Q: The target is acyl carrier protein from Pectobacterium: MRNVKEILEEILECNIYDELSKDNCDNWDSINHVNIILSLQSEYNIKIEHHHIDKLLSYKSICEYIKNNTNIDFL

The starting minibinder is: SPNYSEEELREIGREMAALAREKLREAEETGEKTRVEVFEEVQQKILKARGGPNKEQAPKANRYFRKAFN

Co-folded model of the target and the binder:
Amino acid sequence: MRNVKEILEEILECNIYDELSKDNCDNWDSINHVNIILSLQSEYNIKIEHHHIDKLLSYKSICEYIKNNTNIDFL
Amino acid sequence: SPNYSEEELREIGREMAALAREKLREAEETGEKTRVEVFEEVQQKILKARGGPNKEQAPKANRYFRKAFN
């Protein structure tokens, strides 16, 4: 099972750092954003509701969402 | 899951781009769907219909989709 950083690294093809967001990453466009959301759902076997999709626009917010909405603890 | 060739992944990307353009035109006319909703439908529909690229090939298909769409 990949962690959030690994998923983002594969999709965005860039270095993942604490402040990385859609605002400061050119590769984080709408098509890649959808791929990130679908990959998170598939990897963690979860459903991300549409009102969250438009809020999960940064590495930190995604990590916090996964922490708060799953029992997954990255080994 | 099928192991697609590079050419097959390019074709998948072109199909996703064509479908996305069609659905965006429809969404613009009806006002019923956002851009994100359209891309979600396209990526899920094509991947399901083809049995889905495995986790290793899904990023490649998405990259070809982005290239063909843009």

A: All structures and effects described here are computed predictions, not measurements.

Q: Binder Glu40 hydrogen-bonds to target His50, and binder Gln43 touches target Val34. Tighter or looser binding after Glu40 to Met and Gln43 to Val, in helix 2?

A: Tighter, as modelled, and this mutant becomes the incumbent, the base for further mutations. Both new residues meet target Val34 and Leu38, and Met40 also reaches Ile37. Nonpolar side chains probably suit this greasy patch.

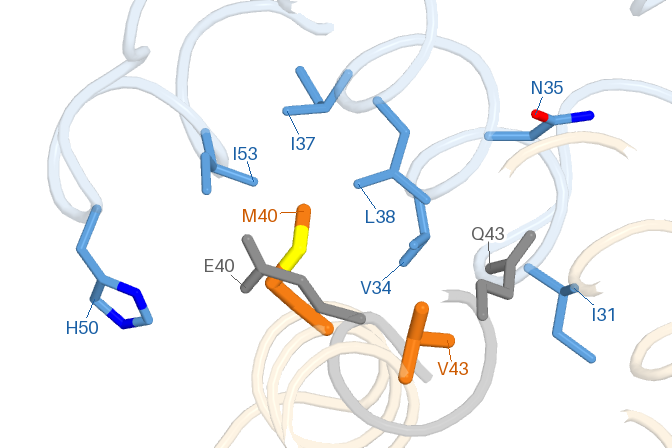
Glu40 to Met and Gln43 to Val near target Val34, Leu38 and His50, with old side chains gray, new ones orange and target residues blue. Only one of the repeated predictions is pictured each time, with dashes for its possible hydrogen bonds; the text counts only contacts that most of the models share.

Q: In helix 3, Phe65 and Arg66 touch target Ile31, and Arg66 forms a salt bridge with target Asp29. Are Phe65 to Asn and Arg66 to Ala worth it?

A: Probably not; predicted binding falls sharply. No reliable pose emerges, so blaming lost cover over Ile31 is only an inference.

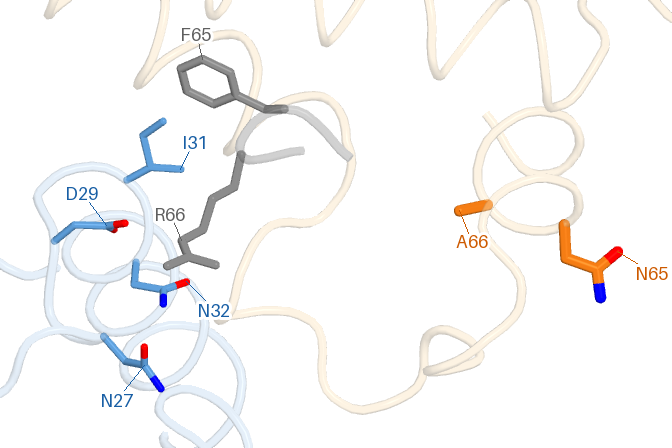
Phe65 to Asn and Arg66 to Ala, overlaid on the earlier pose, near target Asp29 and Ile31.

Q: Glu37 hydrogen-bonds to target His50. Does Glu37 to Leu, with Arg66 to Glu at that salt bridge, help or hurt?

A: It hurts in the prediction. Leu37 touches target His50 and Asp54, while Glu66 puts a negative charge beside Asp29, which probably repels it.

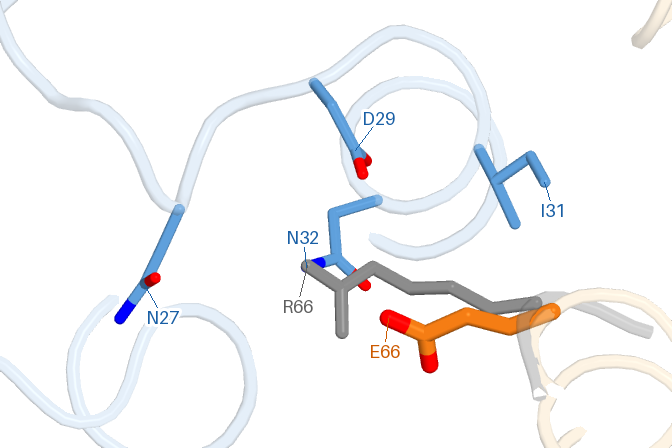
Arg66 to Glu near target Asp29 and Ile31.

Q: Val36 touches target Ser30 and His33, and Asn62 touches target Asn35. Can I order Val36 to Met and Asn62 to Phe without losing binding?

A: Yes, binding is expected to hold steady, and the incumbent stays. Met36 adds target Ile53 and Phe62 adds target Val34, with no evident net benefit.

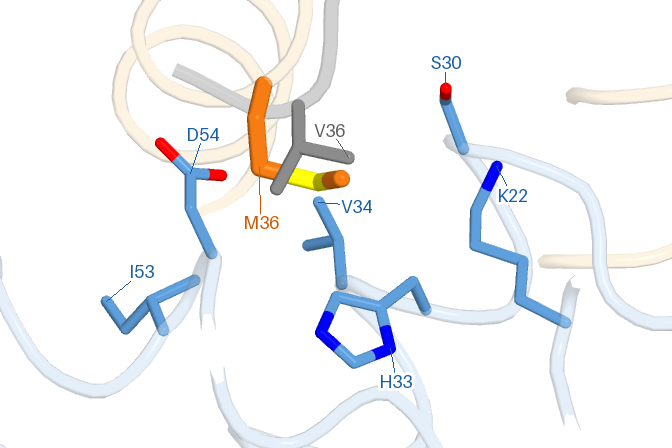
Val36 to Met near target Ser30, His33 and Ile53.

Q: Val36 sits against target Ser30, and Met40 against the greasy patch. Tighter or looser after Val36 to Phe and Met40 to Ile?

A: Much looser, by prediction, with no dependable pose. The bulky ring or the branched isoleucine may fit poorly.

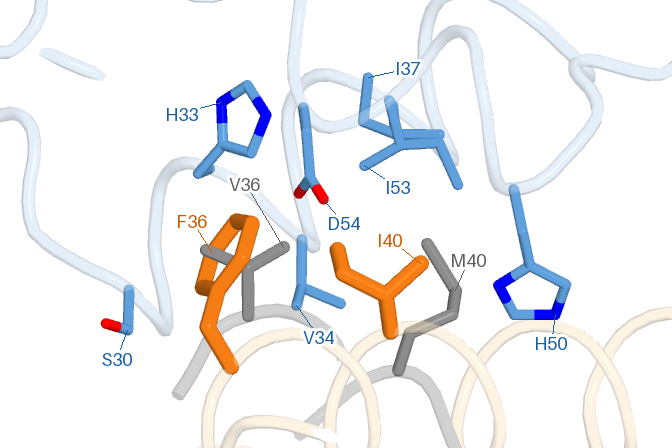
Val36 to Phe and Met40 to Ile near target His33, Val34 and Ile37.

Q: Arg35 only grazes target Ser30, while Arg66 pairs with target Asp29. Are Arg35 to Leu and Arg66 to Ser worthwhile?

A: Probably not; a large loss is predicted. The binder's placement is uncertain, but serine may be too short to replace arginine's contacts.

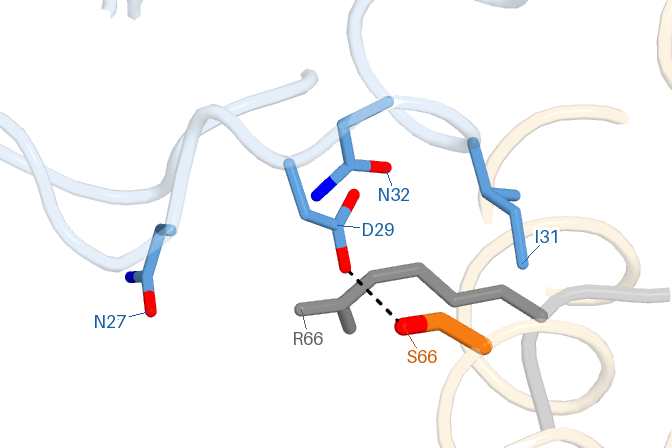
Arg66 to Ser near target Asp29 and Asn32.

Q: Lys55 touches target Ser42, and Arg66 lies against target Asp29, Ile31 and Asn32. Do Lys55 to Gln and Arg66 to Gln help or hurt?

A: They help greatly in the model, giving a new incumbent. Gln55 hydrogen-bonds to target Asn45 and the Gln41 backbone. Gln66 keeps Ile31 and bonds to target Asn32 and Asn35. Amides both donate and accept hydrogen bonds, which may outweigh the lost salt bridge, though neither mutation can be credited alone.

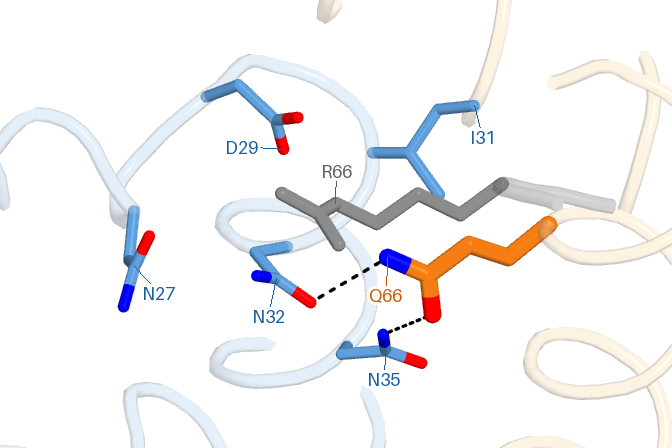
Arg66 to Gln near target Ile31, Asn32 and Asn35.

Q: Met40 now touches target Val34, Leu38 and Ile53, and Gln66 has those asparagine bonds. Can I safely order Met40 to Leu and Gln66 to Arg?

A: No, predicted binding drops. Leu40 stays on the greasy patch and Arg66 regains its salt bridge, but position 66 loses its bond to Asn35, and Gln55 loses its bonds too. Those losses may explain the drop.

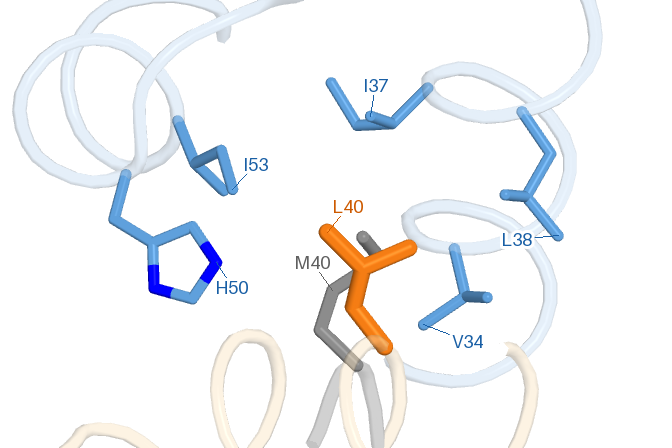
Met40 to Leu near target Val34, Ile37 and Leu38.

Q: Gln55 bonds to target Gln41 and Asn45, and Phe65 rests on target Ile31. Tighter or looser after Gln55 to Glu and Phe65 to Leu?

A: Far looser, as computed. Leu65 still touches Ile31, but Glu55 bonds to target Ser42 instead. Glutamate cannot donate a hydrogen bond, which may matter alongside the missing ring.

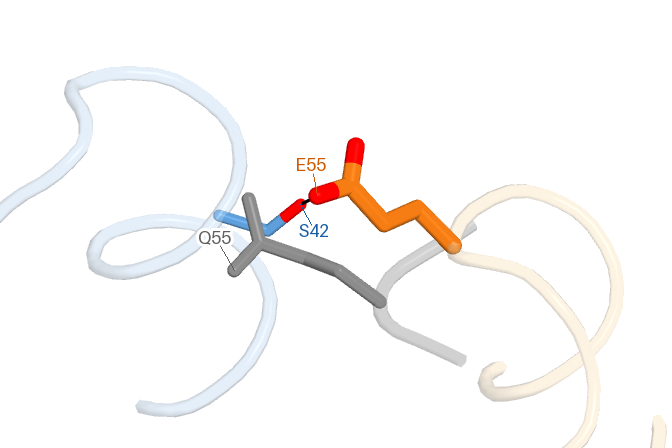
Gln55 to Glu near target Ser42, with the old binder overlaid on the new pose.

Q: Gln66 and Phe69 both lean on target Ile31. Are Gln66 to Ser and Phe69 to Ile worth trying?

A: Probably not; modelled binding falls steeply. Ser66 touches Ile31 without the asparagine bonds, and Ile69 makes no lasting contact. Both may lack the necessary reach.

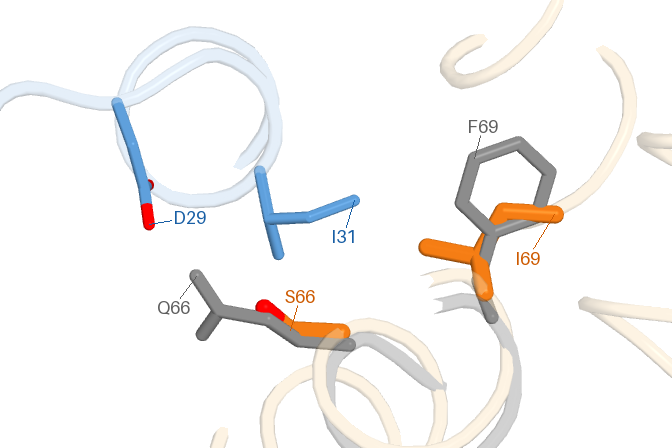
Gln66 to Ser and Phe69 to Ile near target Asp29 and Ile31, with the old binder overlaid on the new pose.

Q: Arg63 touches target Asn35, and Phe65 covers target Ile31. Do Arg63 to Asp and Phe65 to Leu help or hurt?

A: They hurt predicted binding badly. Asp63 hydrogen-bonds to Asn35, but Leu65 and binder Phe39 both come off Ile31, suggesting that the packing around it loosens.

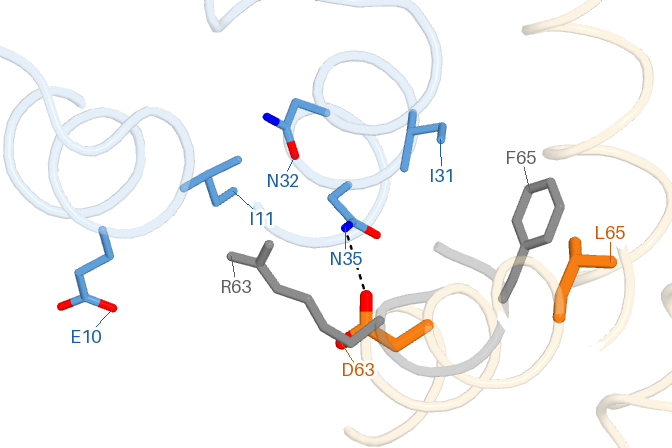
Arg63 to Asp and Phe65 to Leu near target Ile31 and Asn35.

Q: Gln44 just brushes target Lys47, as Glu56 does target Ser42. Can I order Gln44 to Met and Glu56 to Asp without worry?

A: No, a large drop is predicted. Met44 skims target Leu38, Asp56 skims Ser42, and Gln55 loses its bond to target Asn45. These small changes don't explain so large a loss.

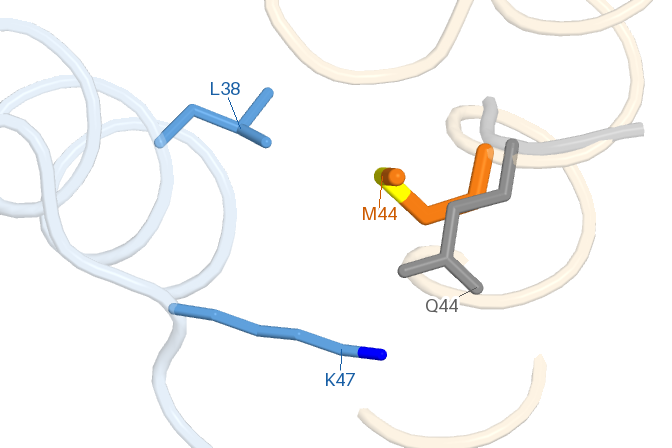
Gln44 to Met near target Leu38 and Lys47.

Q: Ala58 sits against target Leu38, and Phe65 against target Ile31. Tighter or looser after Ala58 to Met and Phe65 to Arg?

A: Much looser in the model, with no trustworthy pose. Methionine may crowd Leu38, and charged arginine probably suits Ile31 poorly.

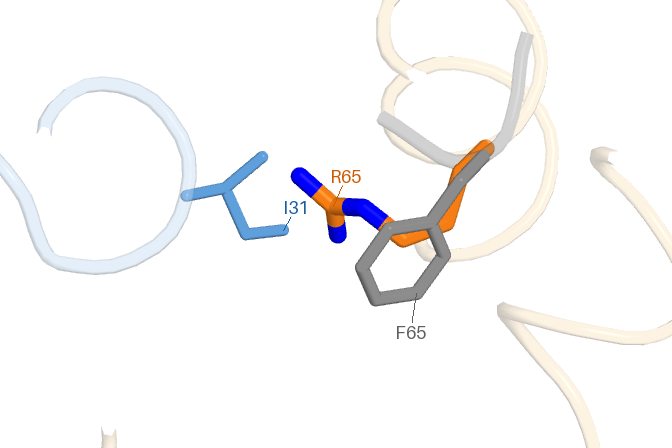
Phe65 to Arg, overlaid on the earlier pose, near target Ile31.

Q: Phe39 contacts target Ser30 and Ile31, and Arg63 contacts target Asn35. Are Phe39 to Asp and Arg63 to Asn worth it?

A: Probably not; binding is predicted to fall. Asn63 hydrogen-bonds to Asn35, but Asp39 merely grazes target Val34. Lost nonpolar contact is a plausible cause.

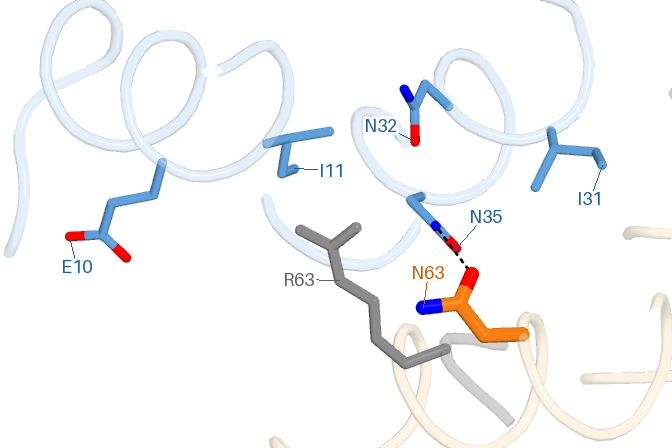
Arg63 to Asn near target Glu10, Ile11 and Asn35.

Q: With Arg63 on target Asn35 and Phe69 on target Ile31, do Arg63 to Met and Phe69 to Ile help or hurt?

A: They hurt a great deal, by prediction. Met63 finds no stable partner, Ile69 scarcely reaches Ile31, and Gln55 loses its bonds. Isoleucine again seems a poor substitute for the ring.

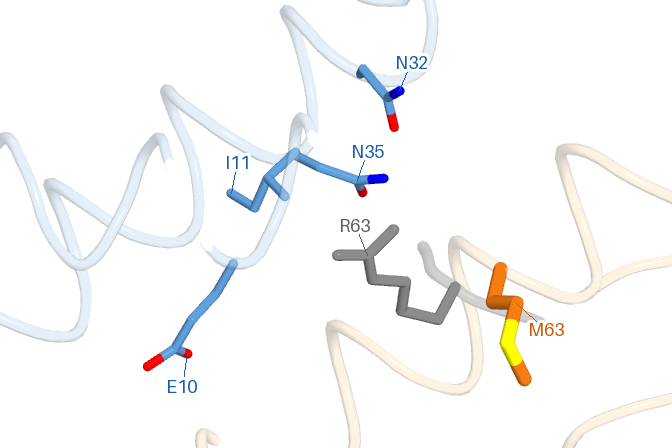
Arg63 to Met near target Glu10, Ile11 and Asn35.

Q: Phe39 and Gln66 both touch target Ile31, and Gln66 bonds to target Asn32 and Asn35. Can I order Phe39 to Leu and Gln66 to Arg and keep binding?

A: No, expect a steep loss. Leu39 keeps phenylalanine's partners and Arg66 pairs with target Asp29, but the glutamine hydrogen bonds at 55 and 66 disappear. The salt bridge apparently cannot compensate.

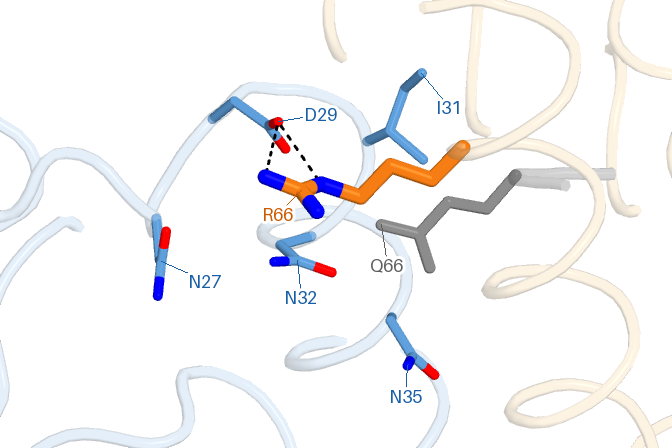
Gln66 to Arg near target Asp29, Asn32 and Asn35.

Q: Pro59 touches target Leu38 and Ser42, while Asn62 bonds to target Asn35 and the Ile31 backbone. Tighter or looser after Pro59 to Ser and Asn62 to Ile?

A: Tighter, as predicted, making this mutant the incumbent. Ser59 hydrogen-bonds to Asn35 through backbone and side chain, and Ile62 rests against it. Arg63 now bonds to the target's Glu10 backbone, and Gln66 to target Asn27 and Asp29. Together the mutations may let helix 3 settle differently.

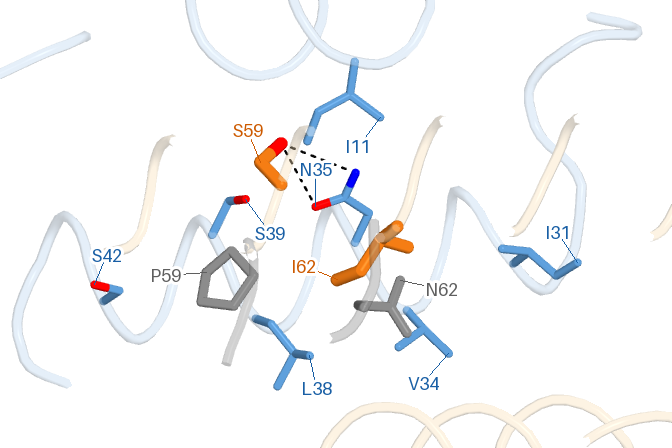
Pro59 to Ser and Asn62 to Ile near target Asn35, Leu38 and Ser42.

Q: Phe39 and Phe65 still press on target Ile31. Do Phe39 to Ile and Phe65 to Asn help or hurt?

A: They hurt modelled binding severely. Ile39 touches target Ile31 and Val34, but Asn65 makes no consistent contact, and Gln66 loses its bonds to target Asn27 and Asp29. A small polar residue probably cannot replace the ring at 65.

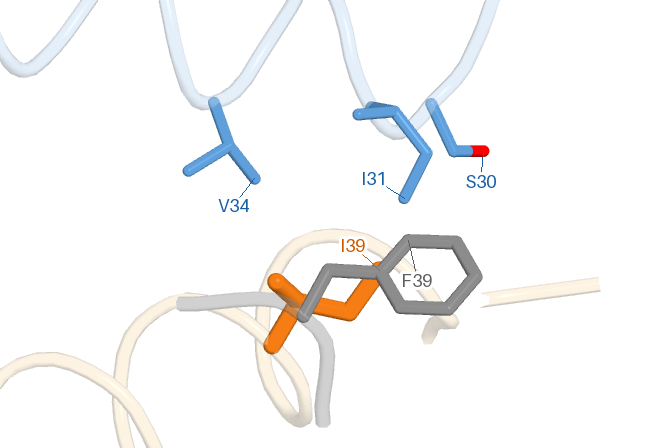
Phe39 to Ile near target Ser30, Ile31 and Val34.

Q: Which mutant ranks best overall?

A: The incumbent carrying Met40, Val43, Gln55, Ser59, Ile62 and Gln66, which is predicted to bind far better than the start: SPNYSEEELREIGREMAALAREKLREAEETGEKTRVEVFMEVVQKILKARGGPNQEQASKAIRYFQKAFN

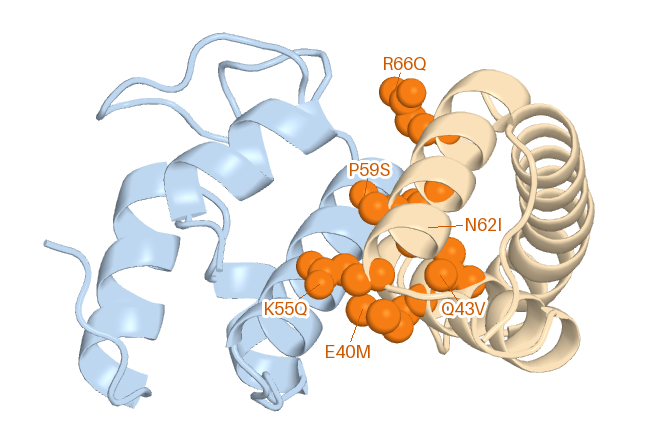
The final complex, with the target pale blue, the binder pale orange and side chains that differ from the start as orange spheres.

Q: What does this target want from a binder?

A: The predictions favor aromatic rings at binder positions 39, 65 and 69 around target Ile31, and nonpolar Met40 and Val43 on the patch around target Val34. They also favor neutral hydrogen bonders on helix 3: Gln55 near target Ser42, Ser59 at target Asn35 with nonpolar Ile62 alongside, and Gln66 by target Asn27 and Asp29. The best mutant keeps Glu37 bonded to target His50 and Arg63 to target Glu10.

They disfavor replacing those rings, placing an acid beside target Asp29, and shortening residue 66 or returning it to arginine. Even light contacts such as binder positions 44 and 56 are not necessarily safe to change. Because the mutations come in pairs, each single-position preference remains an inference.